# Mutating a minibinder against shikimate kinase

The binder covers a largely helical surface of shikimate kinase from Lewinellaceae, along with the adjoining loops. Leucine, valine and tyrosine side chains lie there among polar and charged groups. The binder, 73 residues long, meets this surface with two helices and the loop between them. All structures and binding effects described here are computed by a predictive model rather than measured.

Target sequence: MDHQTHFSPLLPEPGIVFLTGFMGSGKTHTGRLLAEALSVPFVDLDDLIESVTTKSISTLFADYGEANFRLLESRILRSILGNPVVATGGGAPCYFEGMQYMNSVGTTVFLDPSEDILFDRLVAERAHRPLLQEDRALRELINGEMTVRRSTYEQAVLTLSYDSDQFPVVDQLLERLRERE

Starting binder: MTKEEQFRALRQFARIFGAVAEFLRDLPDPELKEDLKRRLTRAFRRAYRLFRRGGDDDAARSITRRGERVLAV

The predicted pose of the binder on its target:
Amino acid sequence: MDHQTHFSPLLPEPGIVFLTGFMGSGKTHTGRLLAEALSVPFVDLDDLIESVTTKSISTLFADYGEANFRLLESRILRSILGNPVVATGGGAPCYFEGMQYMNSVGTTVFLDPSEDILFDRLVAERAHRPLLQEDRALRELINGEMTVRRSTYEQAVLTLSYDSDQFPVVDQLLERLRERE
Amino acid sequence: MTKEEQFRALRQFARIFGAVAEFLRDLPDPELKEDLKRRLTRAFRRAYRLFRRGGDDDAARSITRRGERVLAV
């Protein structure tokens, strides 16, 4: 129990914050804004992996295979120090007890927009992901991956579920983080 | 860059490259291992130049020593 008047500062001090959720959940966008609001560094785990290896994520899968990629991802995740906001890849919580690790060293957030929001965002990115060209295939992918992963994401300390792009994600995260202090 | 910021950056750098060294140790394919070693050598050289430009010769030597450890796996 701290001895200072809790919540005296306008900004919470949550330590390291991990954003989790499916692709299209806004982890990078939200993470960058949250880091700015908290005056801490922002780390995108996929960008960090690509910087260290000088390979894209897709090239790492093709060259090394998924098993090796997940091991590399897990080791780099566990190497992050300080109090950054970290946007994790969608699979990072799901392998090598990644969610359990993140809960042990920081505060985890599950960004949980509705399936319709995920679909709309991923449709806009479809030109860069040829396997997702059919609407039915994209919805089946979203539903299938969320069915497998939701129980892991729901182990996050904070869950932020919403069904409107007008939802004030960063302000709500700041409020929820402040309430925990 | 302040002295405290330099130490923090060095610690983060060392942690990341240590994690990659552990990954390399577990990687069975020698061609993939050598490919990643070459890429890491270039990354170490860039980091060395950045710390040397900042006037931190101890950090630059530490980066070189750590790079040699990673490449020895």

Each variant is built on the running best and compared with it, beginning with the starting binder.

## 1. L27I

Binder Leu27, in the connecting loop, rests against target Tyr64 and Asn68. What happens when it becomes its isomer, isoleucine?

Prediction: Binding is weaker. Ile27 keeps Tyr64 but loses Asn68, although binder Asp26 gains contact with target Leu71. Branching nearer the backbone probably suits this spot less well.

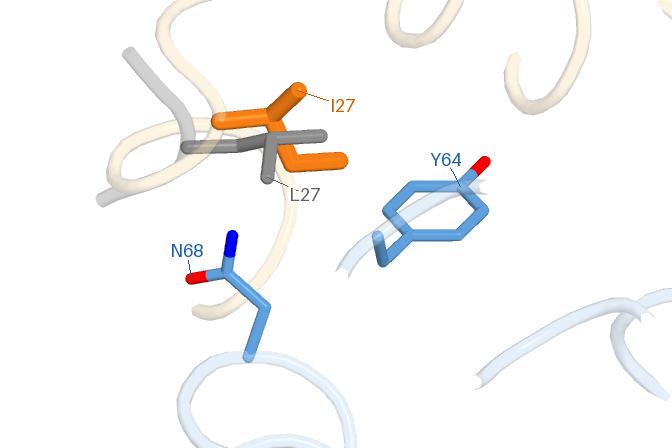
L27I beside target Tyr64 and Asn68, with the old side chain gray, the new one orange and target residues blue. These views use one predicted model apiece and draw its polar contacts as dashes; the text goes by what most predictions agree on, which may be fewer bonds.

## 2. L27E

What if the same binder leucine, next to target Tyr64 and Asn68, becomes glutamate?

Prediction: Affinity is much lower, and the model cannot place the binder reliably. A charged group is likely a poor substitute for leucine's nonpolar surface against the tyrosine ring.

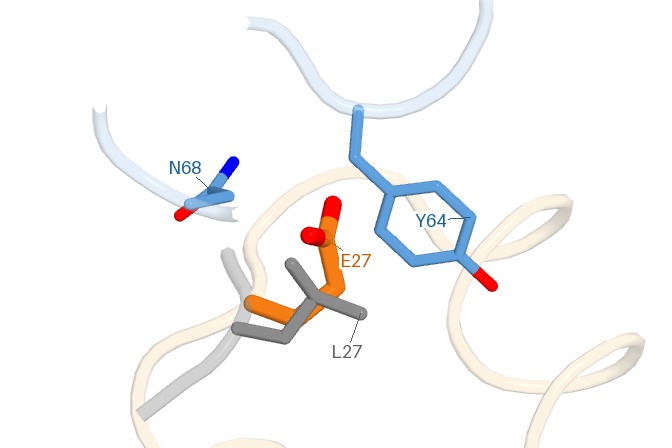
L27E, laid onto the earlier design's pose, with target Tyr64 and Asn68.

## 3. I16L

Ile16, on the binder's first helix, touches target Leu48 and Val52. How does leucine fare there?

Prediction: Binding is about the same, so the running best stands. Leu16 retains Val52 and trades Leu48 for target Ile76. This hydrophobic patch seems to accept either shape.

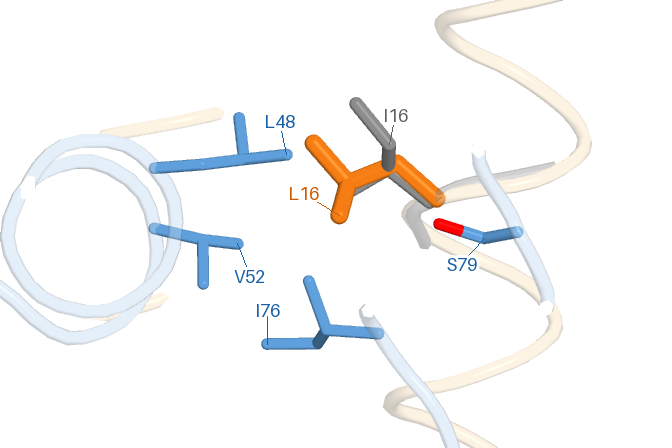
I16L among target Leu48, Val52, Ile76 and Ser79.

## 4. R39F

Arg39, on the binder's second helix, lies against target Thr53 and Lys55, close to the lysine's positive charge. It also hydrogen-bonds to target Thr54, including its backbone. What does phenylalanine do here?

Prediction: The variant binds far worse, with no dependable bound arrangement. A bulky ring unable to hydrogen-bond may fit badly against this polar loop.

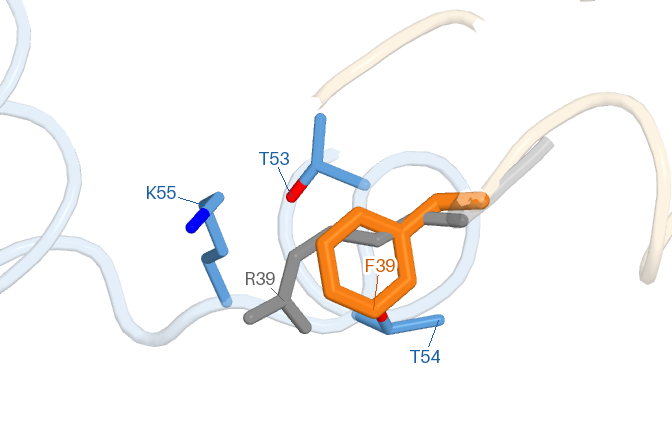
R39F near target Thr53, Thr54 and Lys55.

## 5. R39H

How does histidine compare with binder Arg39 along target Thr53, Thr54 and Lys55?

Prediction: Affinity is essentially unchanged, and arginine stays. His39 simply leans on Thr54. Losing the hydrogen bonds may be offset by removing the repulsion with Lys55, and this ring is smaller and more polar than phenylalanine's.

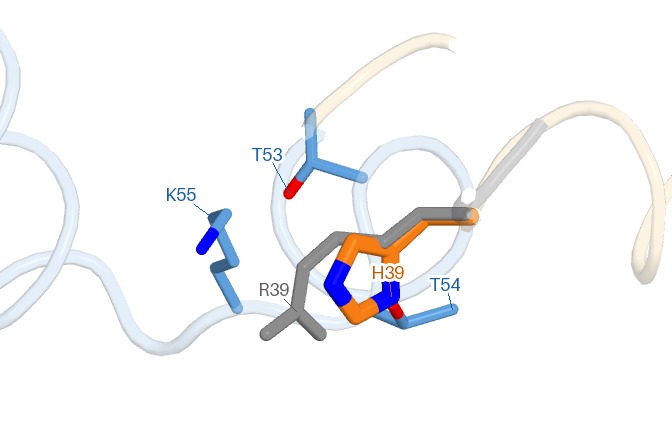
R39H near target Thr53, Thr54 and Lys55.

## 6. F23M

Phe23, on the binder's first helix, nestles among target Tyr64, Asn68, Leu71 and Leu72. What follows from a change to methionine?

Prediction: Binding is much weaker, and the binder's placement becomes uncertain. Methionine is hydrophobic, but its flexible chain probably cannot reproduce the broad face of a ring.

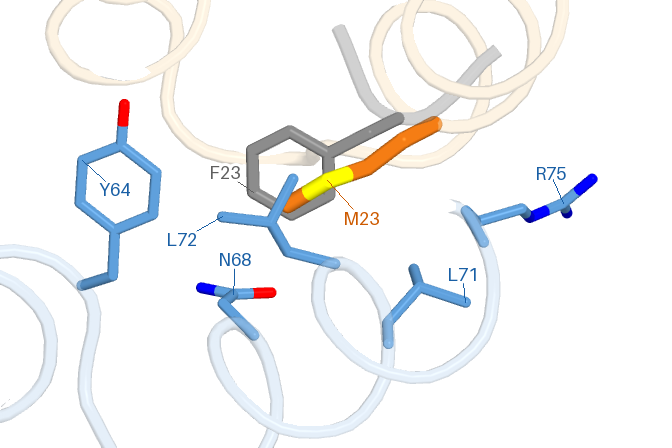
F23M with target Tyr64, Asn68, Leu71, Leu72 and Arg75.

## 7. F23L

What about leucine in place of binder Phe23, against target Tyr64, Asn68, Leu71 and Leu72?

Prediction: This variant also binds far worse and has no trustworthy docked structure. Hydrophobicity alone appears insufficient, which points to the ring's size and flatness.

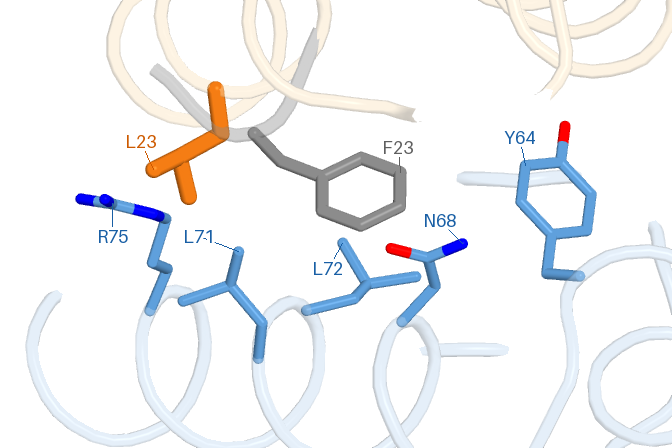
L23 from the F23L mutation, laid onto the earlier design's pose, with target Tyr64, Asn68, Leu71, Leu72 and Arg75.

## 8. E22D

Glu22, on the binder's first helix, lies along target Arg75 and forms a salt bridge with it. What is the effect of the shorter aspartate?

Prediction: Affinity hardly moves, and glutamate is kept. Asp22 still touches Arg75 but loses the salt bridge. That pairing may matter little because binder Asp26 also pairs with Arg75.

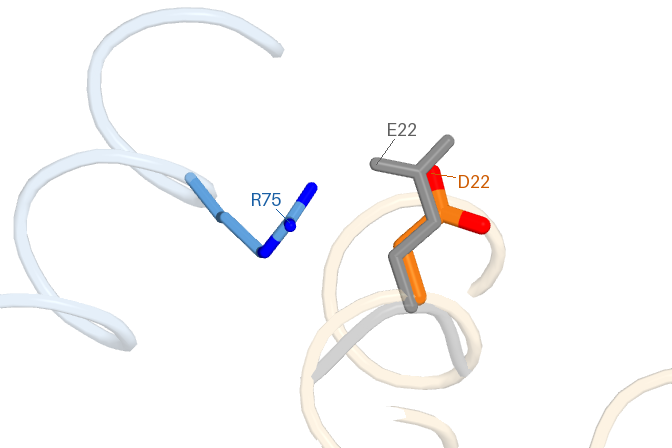
E22D next to target Arg75.

## 9. R11K

Arg11, on the binder's first helix, only grazes target Leu81. Does a switch to lysine matter?

Prediction: Binding is comparable, so the running best remains. Lys11 brushes Leu81 just as lightly, while binder Gln12 picks up contact with target Ile80. A peripheral swap that preserves charge plausibly disturbs little.

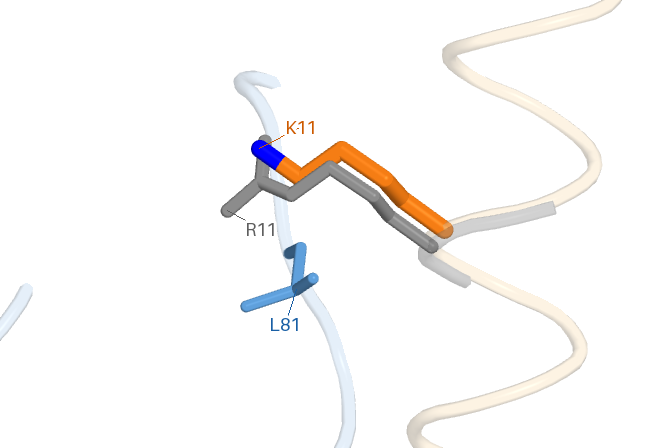
R11K next to target Leu81.

## 10. Q12W

Gln12, on the binder's first helix, hydrogen-bonds to the backbone of target Ser79 and Leu81. How does tryptophan compare?

Prediction: Affinity is lower. Trp12 reaches target Val43 and Ile80, and binder Arg15 gains a hydrogen bond to the Ser79 backbone. These additions apparently do not repay the loss of glutamine's bonds.

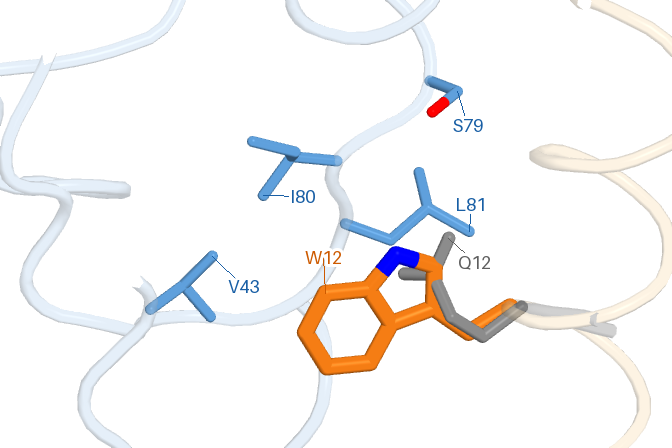
Q12W with target Val43, Ser79, Ile80 and Leu81.

## 11. I16D

What happens when aspartate replaces binder Ile16 against target Leu48 and Val52?

Prediction: Binding is far weaker, and the model finds no convincing complex. Pressing a carboxylate into a hydrophobic patch likely strips away its water with little compensation.

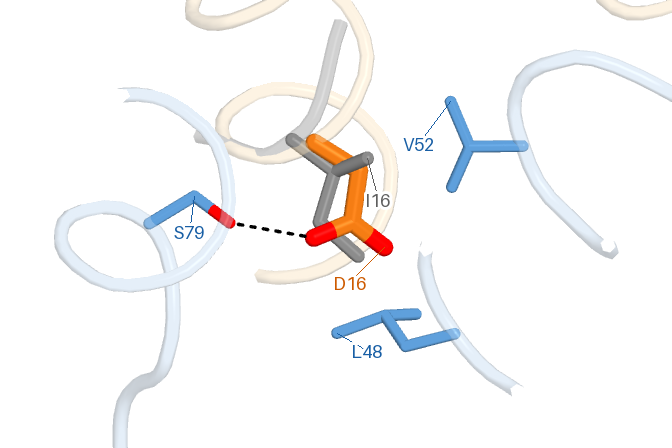
I16D with target Leu48, Val52 and Ser79.

## 12. R39G

Binder Arg39 contacts target Thr53, bonds to Thr54 and sits near the like-charged Lys55. What if glycine removes its side chain altogether?

Prediction: The variant binds better and becomes the running best. The Gly39 backbone hydrogen-bonds to Thr54, and binder Arg42 now both touches and hydrogen-bonds to that threonine. Shedding bulk and charge may let the helix settle against the loop, whereas histidine and phenylalanine still take up room.

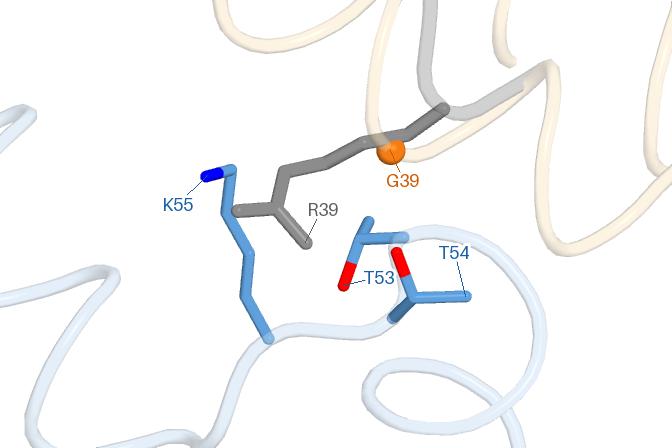
R39G near target Thr53, Thr54 and Lys55.

## 13. F17Q

In the running best, which carries R39G, Phe17 on the binder's first helix touches target Val52. What does glutamine do in its place?

Prediction: Affinity is higher, making R39G+F17Q the running best. Gln17 has no lasting contact with the target, and binder Arg42 loses its hydrogen bond to target Thr54. The contacts do not explain the gain.

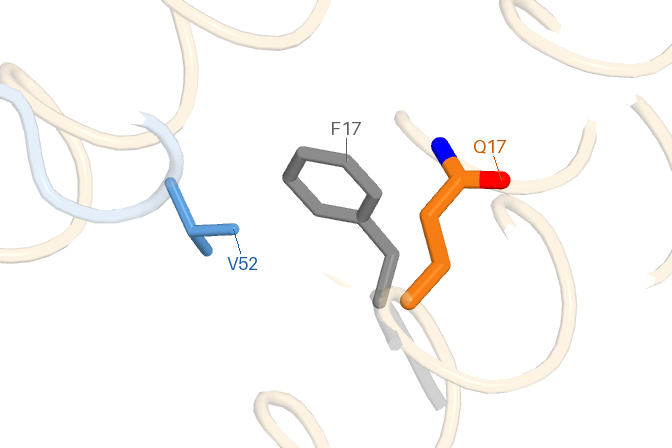
F17Q near target Val52.

## 14. F23A

Binder Phe23 now contacts target Asn68, Leu71 and Leu72. What comes of trimming it to alanine?

Prediction: Affinity is much lower, with no reliable placement on the target. A methyl group presumably leaves most of the ring's space empty.

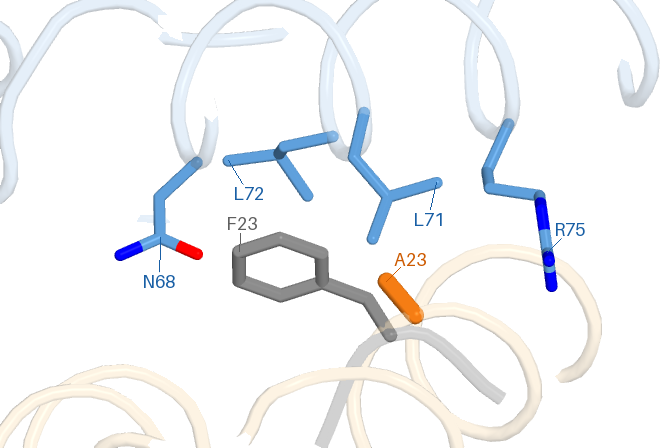
F23A with target Asn68, Leu71, Leu72 and Arg75.

## 15. F23K

How does lysine fare in place of binder Phe23, beside target Asn68, Leu71 and Leu72?

Prediction: Binding is far weaker, and the bound arrangement is again unresolved. Lysine lacks the ring's shape and would bring positive charge near the leucines and target Arg75, all probably unfavorable.

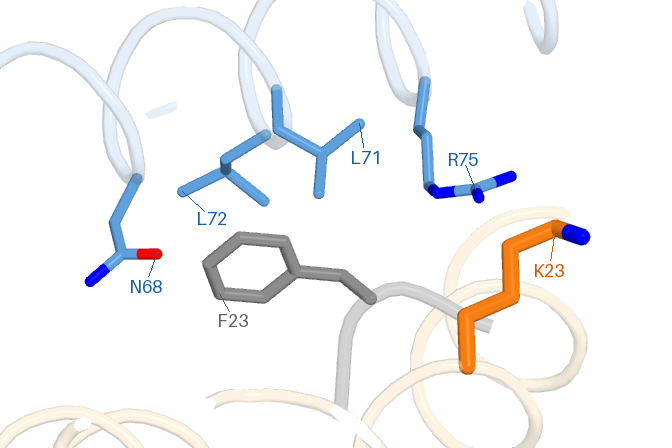
F23K, laid onto the earlier design's pose, with target Asn68, Leu71, Leu72 and Arg75.

## 16. F23T

And what if threonine takes over from binder Phe23 against target Asn68, Leu71 and Leu72?

Prediction: The variant binds much worse. Thr23 reaches only Leu72, although the backbone of binder Glu22 gains a hydrogen bond to target Arg75. Like the other replacements, threonine seems unable to cover the surface the ring does.

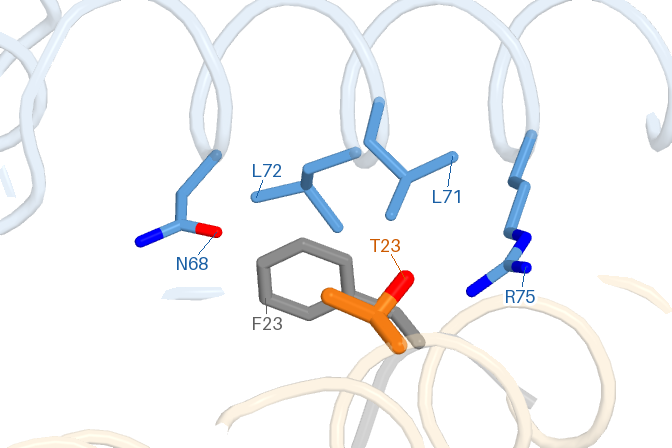
F23T with target Asn68, Leu71, Leu72 and Arg75.

## 17. L36M

Leu36, on the binder's second helix, touches target Thr53 and Tyr64, and its backbone hydrogen-bonds to that tyrosine. What changes with methionine?

Prediction: Binding is stronger, and R39G+F17Q+L36M becomes the running best. Met36 preserves those interactions and also reaches target Lys55. The longer, flexible chain probably fills this space better, even though binder Arg42 now sits near Lys55's like charge.

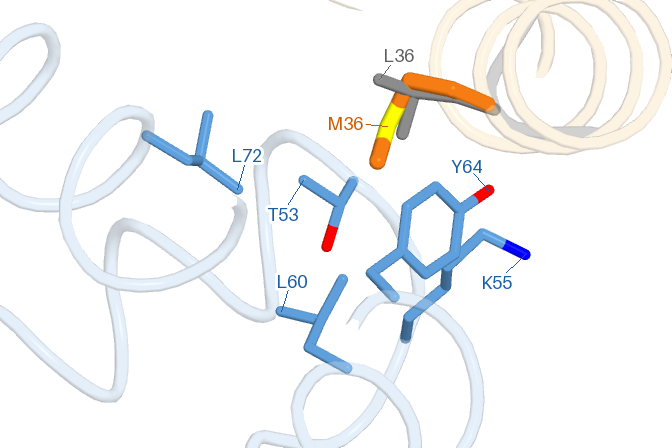
L36M among target Thr53, Lys55, Leu60, Tyr64 and Leu72.

## 18. I16N

In the running best, binder Ile16 rests on target Val52. How does asparagine behave there?

Prediction: Affinity is far lower, so the mutation is dropped. Asn16 still touches Val52 and hydrogen-bonds to target Ser79, while binder Arg42 regains its bond to target Thr54. However, binder Ala43 loses contact with Val52, and binder Arg46 loses its hydrogen bonds to target Ser51. Together with the aspartate result, this suggests the patch disfavors polar groups even when they are uncharged.

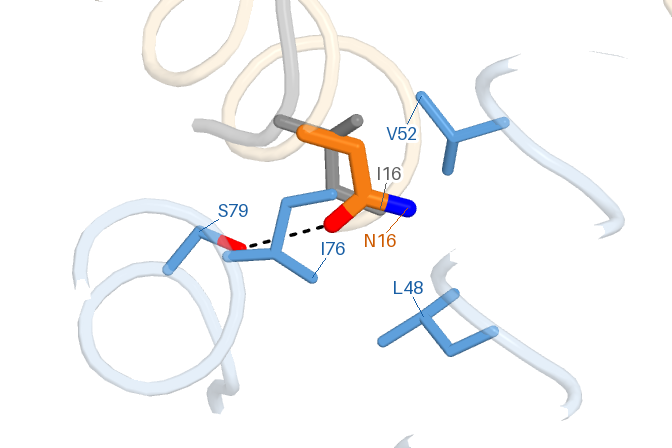
I16N among target Leu48, Val52, Ile76 and Ser79.

## What the target wants from a binder

The best design overall is R39G+F17Q+L36M. It is predicted to bind far better than the starting binder, and its interface is modelled with confidence.

Final binder: MTKEEQFRALRQFARIQGAVAEFLRDLPDPELKEDMKRGLTRAFRRAYRLFRRGGDDDAARSITRRGERVLAV

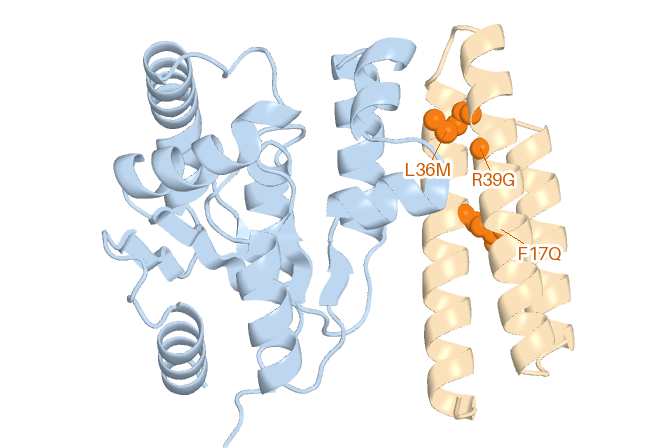
The whole final complex, with the target pale blue, the binder pale orange and the side chains that differ from the start as orange spheres.

On the binder's first helix, the predictions favor Phe23 against target Asn68, Leu71 and Leu72. Every replacement tried is heavily penalized, though other aromatics are untested. They also favor isoleucine or leucine at binder position 16 beside target Val52, and Gln12 bonding to the backbone of target Ser79 and Leu81. Binder positions 11 and 22 tolerate conservative swaps, and glutamine is preferred to phenylalanine at 17 for reasons that remain unclear.

In the binder's loop and second helix, the predictions favor Leu27 against target Tyr64 and Asn68, Met36 reaching across target Thr53, Lys55 and Tyr64, and Gly39 beside target Thr54. The final model also has salt bridges from binder Asp26 to target Arg75 and from binder Asp35 to target Lys55, though no variant isolates their value.

The binder changes to avoid, according to the predictions, are removing the ring at 23, placing a polar or charged group at 16, putting isoleucine or glutamate at 27, and adding a bulky hydrophobic ring at 12 or 39.